# Editing a nanobody against a cupin domain-containing protein

Our target was a cupin domain-containing protein from Alphaproteobacteria: MTDWLKSLSYFRDNLGADGKPFFMGMAHGSMTVELYKPVGRDLQMPHAQDELYIVIAGSGTFSKAGELRPFAPGDVIFVEAGLEHRFESFSEDFETWVIFWGPKGGEPA

The starting nanobody, numbered sequentially rather than by an antibody scheme, was: QVQLQESGGGLVQPGGSLRLSCAASGTLSDIREVGWYRQAPGKERELVASIFFNDNTAYAESVEGRFTISRDNVKNTLYLQMNSLKPEDTAMYYCRDEWGTSWGQGTQVTVSS

The two are predicted to dock like this:
């Protein structure tokens, strides 16, 4: 039976296992949901799927394809598959949902 | 933090084969996307192959049909089988998780006659 509701505390309780700043707690088909809480620097490379961030807490700056923008709690950030992006700066309490979905290379527009 | 250590590189002739290994300190199957990247001198790092938590795979066009990524969940090890190697495959090869939480030193693959 697929668990269709998982609390933020469920994700937080599993975050940090093996020292990882992320936890994938839900999946269906191509879609996954992770909690991400980086420490220090965000060193990610482009991902193969389309991606959505939904900021839970914290603030900072996000770069996407060379453009920087500030973010705040509750903001939704969309990144197309394959684009360079990262959280360039972020407060210590920064925490975000990350949802990946769709085919490798992204959905057609 | 997942720690990743690459091995298996070397010098081979064109048309040869190598198998790269990546030993992980954490559980690889709990990571959405883990893969092999390479960097040739004077070039940017590029994705070579990825394996996802559900065993789906993705390959760069330049290696599709020649390279095979795989994972052994018992040994917690990621592999890259490289066949029909070309001089253009010469690079330092790295494995890393989707968030790049650490990069190993890499393993050198050199393809020359």
């Amino acid at each position: 039976m697929t668990d269709w509701l998982k609390s933020l505390s469920y994700f937080r309780d599993n975050l940090g296992a093996d020292g990882k700043p992320f936890f994938m707690g839900m999946a269906h088909g191509s879609m996954t949901v992770e909690l991400y809480k980086p420490v220090g620097r965000d060193l990610q490379m482009p991902h193969a799927q389309d991606e959505l961030y939904i900021v839970i807490a914290g603030s900072g700056t996000f770069s996407k394809a060379g453009e920087l923008r500030p973010f705040a709690p509750g903001d939704v950030i969309f990144v197309e598959a394959g684009l360079e992006h990262r959280f360039e700066s972020f407060s210590e309490d920064f925490e975000t949902w990350v949802i990946f979905w769709g085919p490798k290379g992204g959905e057609p527009a | 933090q997942v720690q990743l250590q690459e091995s298996g590189g070397g010098l081979v002739q064109p048309g040869g084969s190598l198998r790269l290994s990546c030993a992980a300190s954490g559980t690889l199957s709990d990571i959405r996307e883990v893969g092999w990247y390479r960097q040739a001198p004077g070039k940017e790092r590029e994705l070579v192959a990825s394996i996802f938590f559900n065993d789906n795979t993705a390959y760069a066009e330049s290696v599709e049909g020649r390279f095979t990524i795989s994972r052994d969940n018992v040994k917690n090890t990621l592999y890259l089988q490289m066949n029909s190697l070309k001089p253009e495959d010469t690079a330092m090869y790295y494995c890393r998780d989707e968030w790049g939480t650490s990069w190993g030193q890499g393993t050198q693959v050199t393809v020359s006659s």

All structures and binding effects here were computed, not measured.

## F53I

Per the model, F53I probably lowered affinity a great deal. Phe53, in the binder's CDR2, had rested against target Met24, Ala27 and Thr32, and the variant could not be placed reliably. That patch seemed to prefer a broad ring to a shorter, branched side chain.

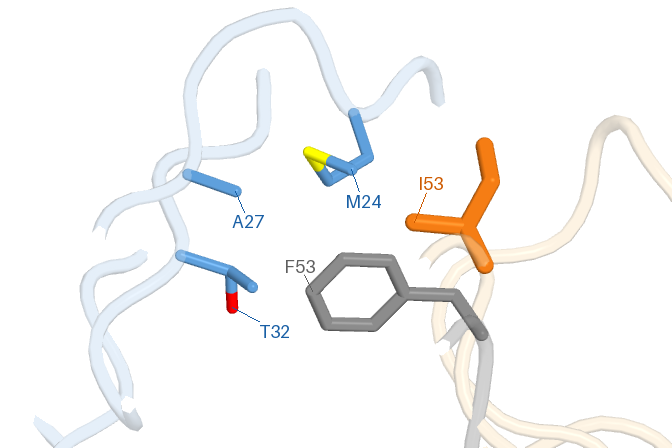
F53I is shown with the old side chain gray, the new one orange, and target Met24, Ala27 and Thr32 blue. Here and below, any dashes link polar atoms that lie close in one sampled model; the discussion ignores those that don't recur across predictions.

## T101S

With T101S, predicted affinity stayed about the same, and threonine was retained. Removing a methyl group in CDR3 cost the packing against target Pro21 and Phe22, but binder Ile31 picked up target Lys20, perhaps in compensation.

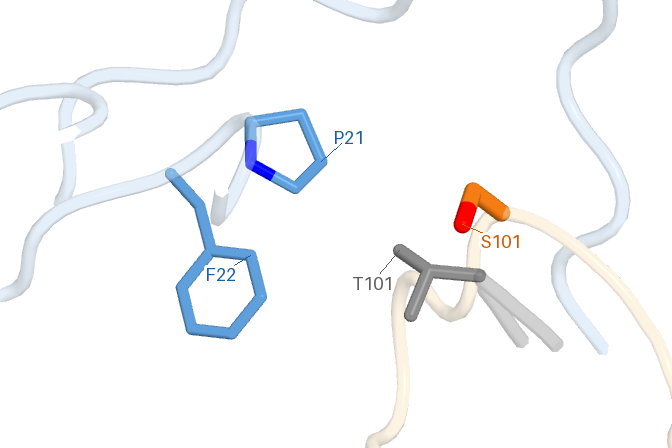
T101S appears beside target Pro21 and Phe22.

## A58N

Checked in silico, A58N looked like an upgrade, and it became the current lead. Both residues at this CDR2 position lay against target Lys104. A polar amide may have suited lysine better, though the contacts showed no new bond.

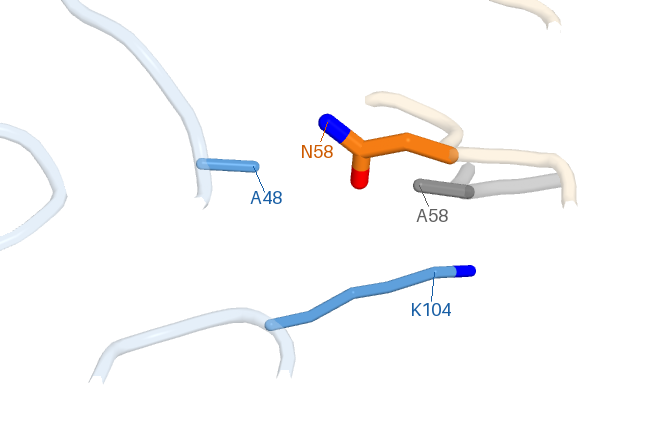
A58N is drawn with target Ala48 and Lys104.

## R32I

So, R32I versus the current lead: the variant was predicted to bind far more weakly. Arg32, in CDR1, had reached across target Met24, Thr32, Glu34 and Phe100 and hydrogen-bonded to Gln49. Isoleucine offered neither that reach nor a polar group, which may be why no convincing complex emerged.

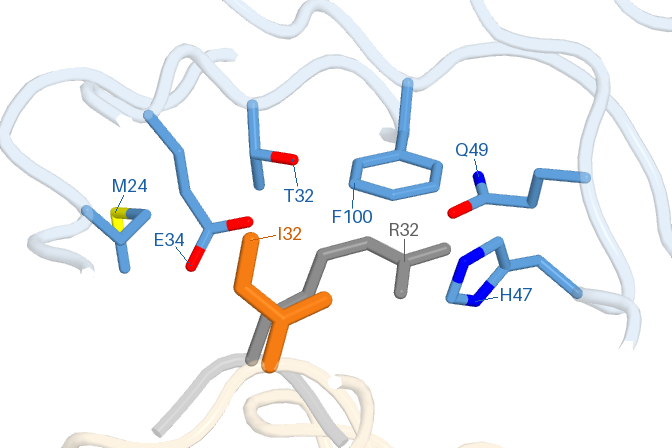
R32I appears among target Met24, Thr32, Glu34, Gln49 and Phe100.

## N58R+G100S

For N58R+G100S, modelled binding strength shrank sharply, and the binder's placement became uncertain. Arginine may have repelled target Lys104, where asparagine had packed. Serine may have constrained CDR3 where glycine had grazed target Leu43. Their effects could not be separated.

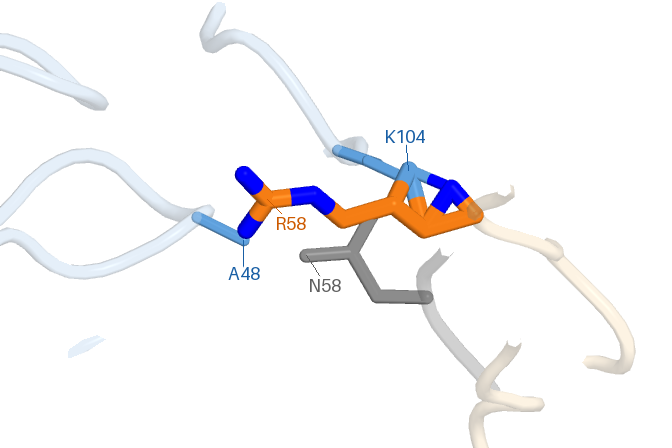
N58R is shown with target Ala48 and Lys104.

## D30M+I31M+F53M+E98L

What D30M+I31M+F53M+E98L did to predicted binding was reduce it greatly, leaving no dependable arrangement. Flexible methionines replaced binder Asp30 near target Lys20, Ile31 on target Phe22, and the Phe53 ring on target Met24. Leucine removed a negative charge near target Glu34, but any benefit was apparently outweighed.

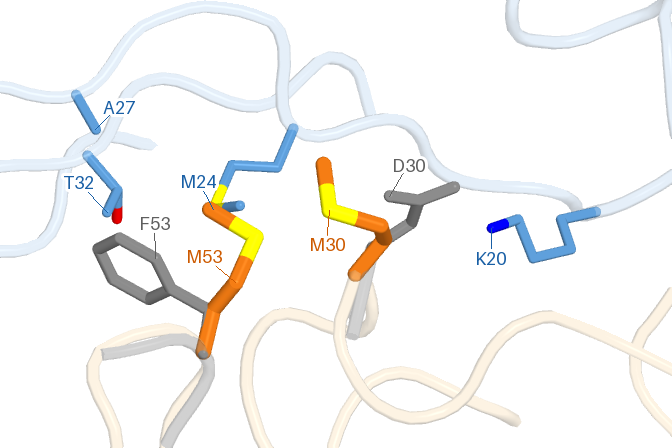
F53M and D30M are overlaid on the earlier pose, with target Lys20, Met24, Ala27 and Thr32.

## T57W+N58Y+D97I+E98K

According to the model, T57W+N58Y+D97I+E98K probably weakened binding severely. CDR2 took on bulky rings near target Lys104. CDR3 lost Asp97, which had leaned on target Phe22, and reversed a charge near target Glu34. That reversal made electrostatic sense, but without a trustworthy structure its contribution was unclear.

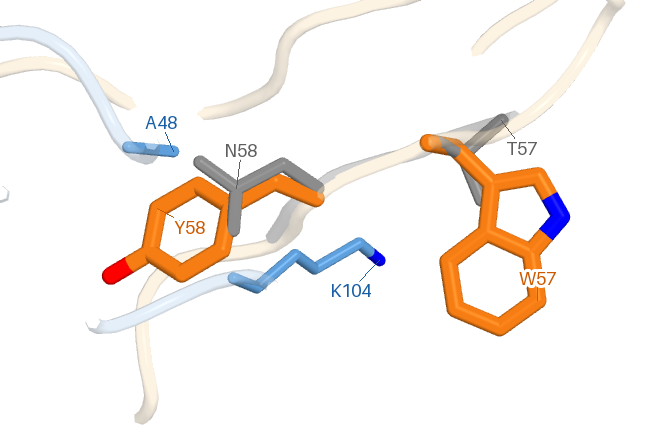
N58Y and T57W are superimposed on the earlier pose, with target Ala48 and Lys104.

## I31V+F52L

With I31V+F52L, expected affinity decreased. Binder position 31 still met target Phe22, position 52 still skimmed target Gln49, and binder Thr27 even gained a backbone hydrogen bond to target Lys20. Both side chains got smaller, but the contacts did not explain the loss.

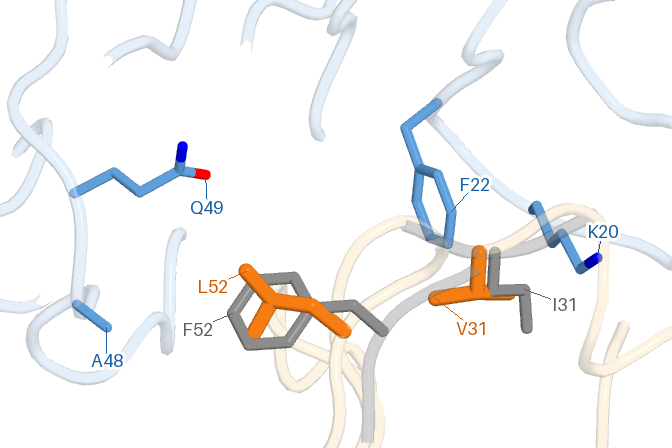
I31V and F52L appear with target Lys20, Phe22, Ala48 and Gln49.

## R96N+D97P

In silico, R96N+D97P looked like a major downgrade, with no clear docking arrangement. In CDR3, Arg96 had hydrogen-bonded to the backbone of target Leu43, while Asp97 met target Phe22. Asparagine may have fallen short, or proline may have distorted the loop.

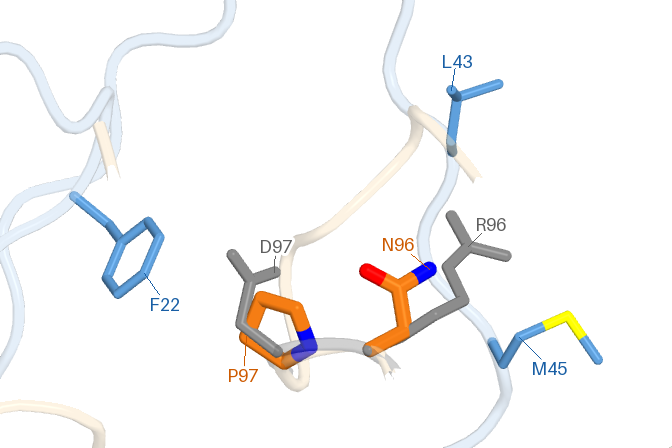
R96N and D97P are laid over the earlier pose, with target Phe22, Leu43 and Met45.

## W99F

Against the current lead, W99F was computed to bind far more weakly, and its position was unresolved. CDR3's Trp99 had nestled among target Phe22, Tyr36, Gln44, Tyr53, Val98 and Phe100 and hydrogen-bonded to Glu34. Phenylalanine, smaller and lacking a side-chain donor, apparently could not substitute in this background.

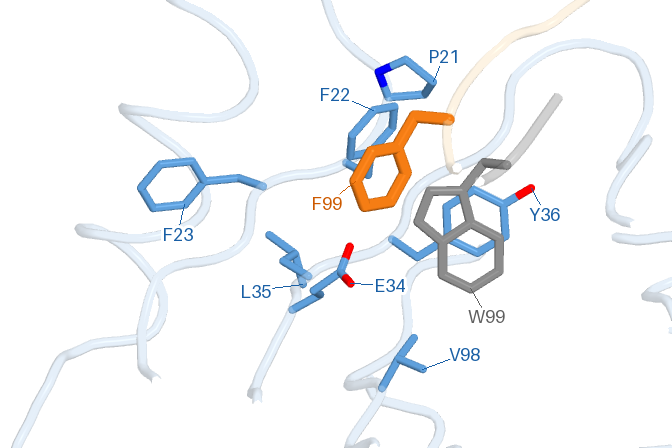
W99F is overlaid on the earlier pose, with target Phe22, Glu34, Tyr36 and Val98.

## T57W

For T57W, predicted binding strength fell steeply, and no reliable complex formed. Binder Thr57 had made no consistent target contact, so lost contacts offered no explanation. Perhaps the large ring disturbed CDR2.

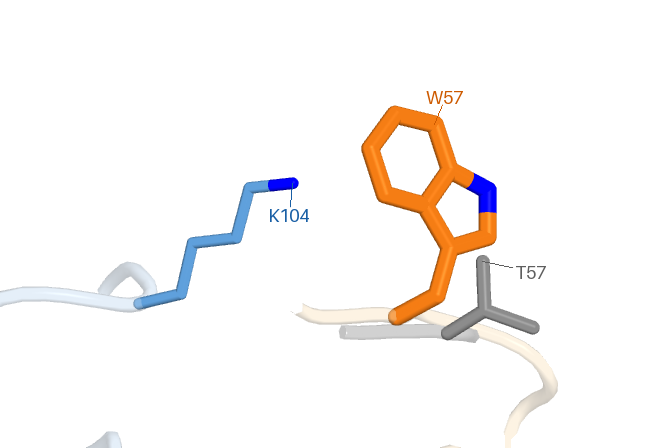
T57W is drawn with target Lys104.

## F52L+D97E+G100Y+T101I

The modelled effect of F52L+D97E+G100Y+T101I was to reduce binding greatly. Yet binder positions 52, 97 and 101 kept their partners, and the new Tyr100 lay against target Gln44 and Met45, hydrogen-bonding to the Pro46 backbone. The contacts did not account for the drop; replacing glycine may have strained CDR3.

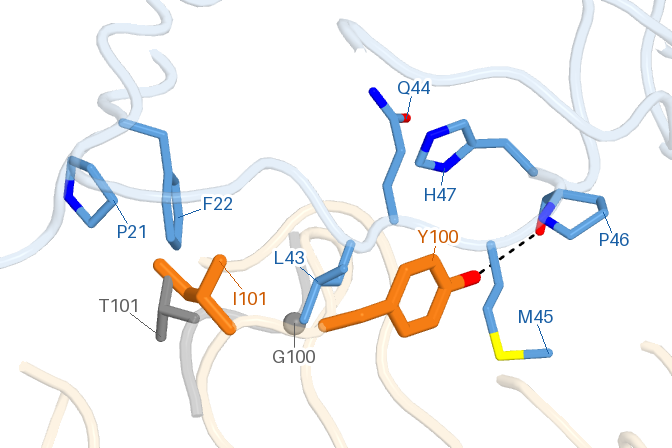
G100Y and T101I appear with target Pro21, Phe22, Gln44, Met45 and Pro46.

## R32K+F52Y

Per the model, R32K+F52Y probably cut affinity heavily, leaving the binding geometry uncertain. Lysine kept the charge of binder Arg32 but lacked its flat, hydrogen-bonding head, while tyrosine added a hydroxyl near target Gln49. Either could have been responsible.

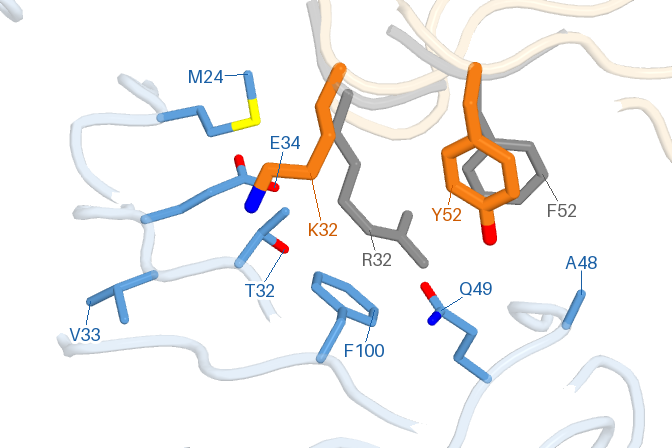
R32K and F52Y are placed on the earlier pose, with target Thr32, Glu34, Gln49 and Phe100.

## G100P

With G100P, computed affinity decreased drastically, and the binder found no definite position. Binder Gly100 had only brushed target Leu43, so its value plausibly lay in backbone freedom. That fitted the poor showing of the variants carrying serine or tyrosine here.

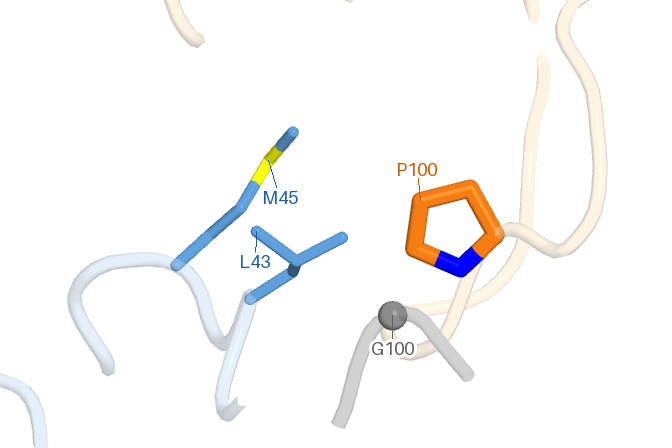
G100P is shown beside target Leu43 and Met45.

## R32H+R96Y+E98H+W99F

Checked computationally, R32H+R96Y+E98H+W99F looked like an upgrade, and it became the current lead. Binder Glu98 had faced a like charge on target Glu34; His98 hydrogen-bonded to that residue and packed against target Phe22 and Phe100. Binder His32 kept the bond to target Gln49 and added one to Thr32, whereas Tyr96 gave up the bond to target Leu43.

Binder Phe99 sat among target Phe22, Tyr36 and Val98, pairing backbones with Gln44. Binder Gln1 and Thr27 also gained backbone bonds along target Asp18 to Lys20. Recall that W99F alone had fared badly. His98 may have taken over tryptophan's bond to target Glu34, though no variant isolated that effect.

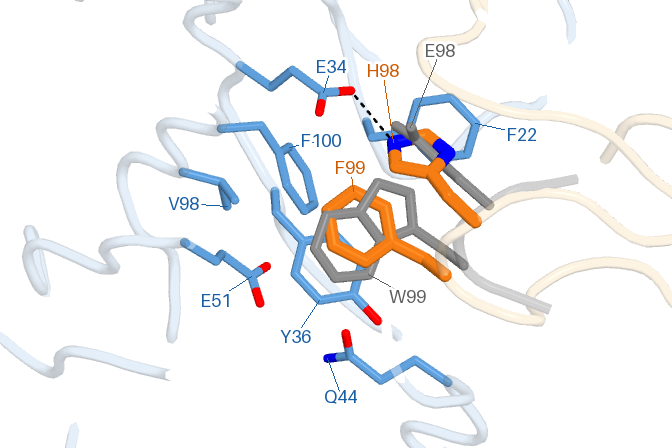
W99F and E98H appear among target Phe22, Glu34, Tyr36, Gln44, Val98 and Phe100.

## T27I+D30N+T57P+F99R

So, T27I+D30N+T57P+F99R versus the current lead: the variant bound more weakly in the model. Binder Arg99 formed salt bridges with target Glu34 and Glu51. However, binder Asp30's salt bridge to target Lys20 disappeared, as did backbone bonds from binder positions 1, 27 and 57. Those losses, or the cost of burying a charge, may have outweighed the gains.

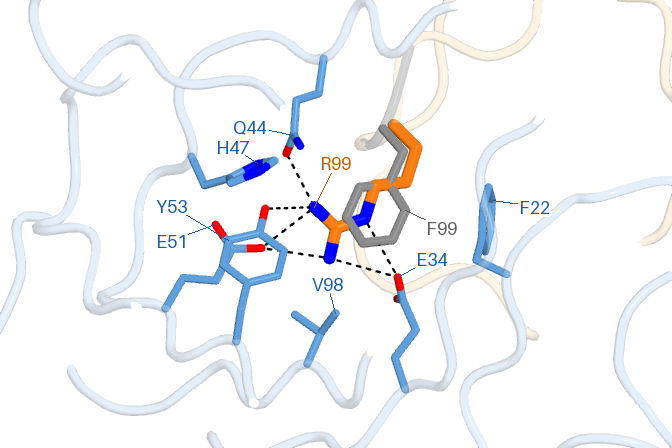
F99R is drawn with target Phe22, Glu34, Gln44, Glu51 and Tyr53.

## F52I

For F52I, the expected strength of binding shrank. Either residue only grazed target Ala48 and Gln49, but neighbouring binder Phe53 lost its hold on target Met24 and Ala27. New hydrogen bonds from binder Gln1 and Glu33 apparently did not compensate. Phe52 may have helped shape CDR2, consistent with the earlier declines in variants carrying leucine.

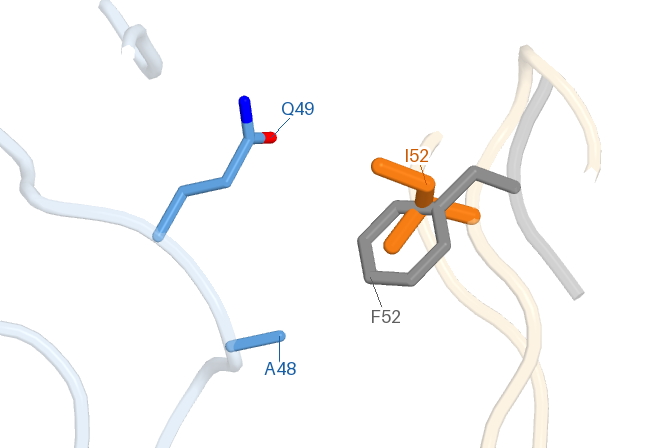
F52I appears beside target Ala48 and Gln49.

## G26A+D30S

What G26A+D30S did to predicted binding was improve it, and both CDR1 edits were kept. Where glycine had hardly reached target Asp18, alanine packed against Asp18 and Lys20. Serine replaced the salt bridge to target Lys20 with a hydrogen bond. Binder Asn58 gained a hydrogen bond to target Lys104, while binder Thr27 and Thr57 lost backbone bonds to target Lys20 and Lys104, respectively. Closer packing may have helped, but neither edit was tested alone.

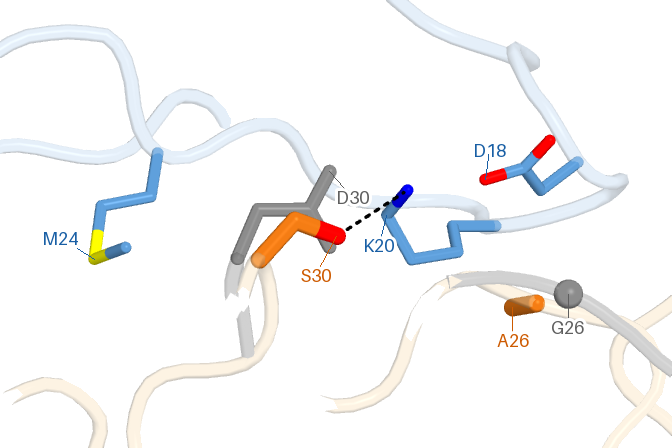
G26A and D30S are shown with target Asp18, Lys20 and Met24.

## The final design and what the target favored

The best design carried G26A+D30S+R32H+A58N+R96Y+E98H+W99F. It had a confidently modelled interface and was predicted to bind far better than the start: QVQLQESGGGLVQPGGSLRLSCAASATLSSIHEVGWYRQAPGKERELVASIFFNDNTNYAESVEGRFTISRDNVKNTLYLQMNSLKPEDTAMYYCYDHFGTSWGQGTQVTVSS

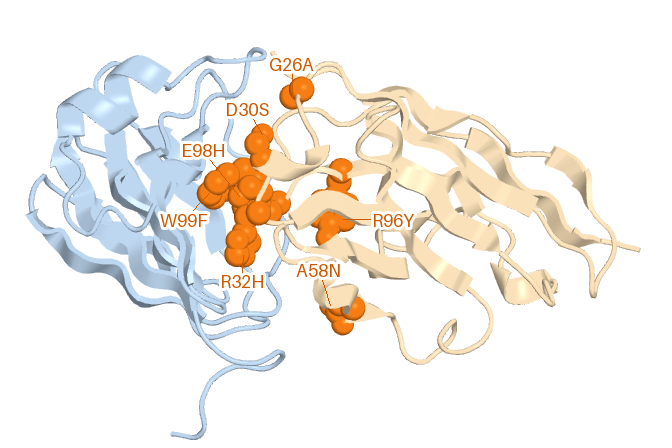
The whole final complex shows the target in pale blue, the binder in pale orange and the changed side chains as orange spheres.

So what did this target want? The predictions favored a CDR3 gathered around target Phe22, with an aromatic ring at binder position 99 and a hydrogen-bond partner for target Glu34. Trp99 supplied both, as did Phe99 with His98 within a combined edit.

At binder position 32, they favored a flat, polar group, arginine or histidine, reaching target Gln49. In CDR2, they favored Phe53 on the target's Met24 patch, Phe52 beside it, and Asn58 against target Lys104. Small residues at binder positions 26 and 30 together suited the target's Asp18 to Lys20 loop.

The predictions argued against isoleucine at binder positions 32, 52 or 53, tryptophan at 57, replacing Gly100, and making W99F alone. Extra contacts did not guarantee better predicted binding, and an edit's value could depend on the edits that came with it.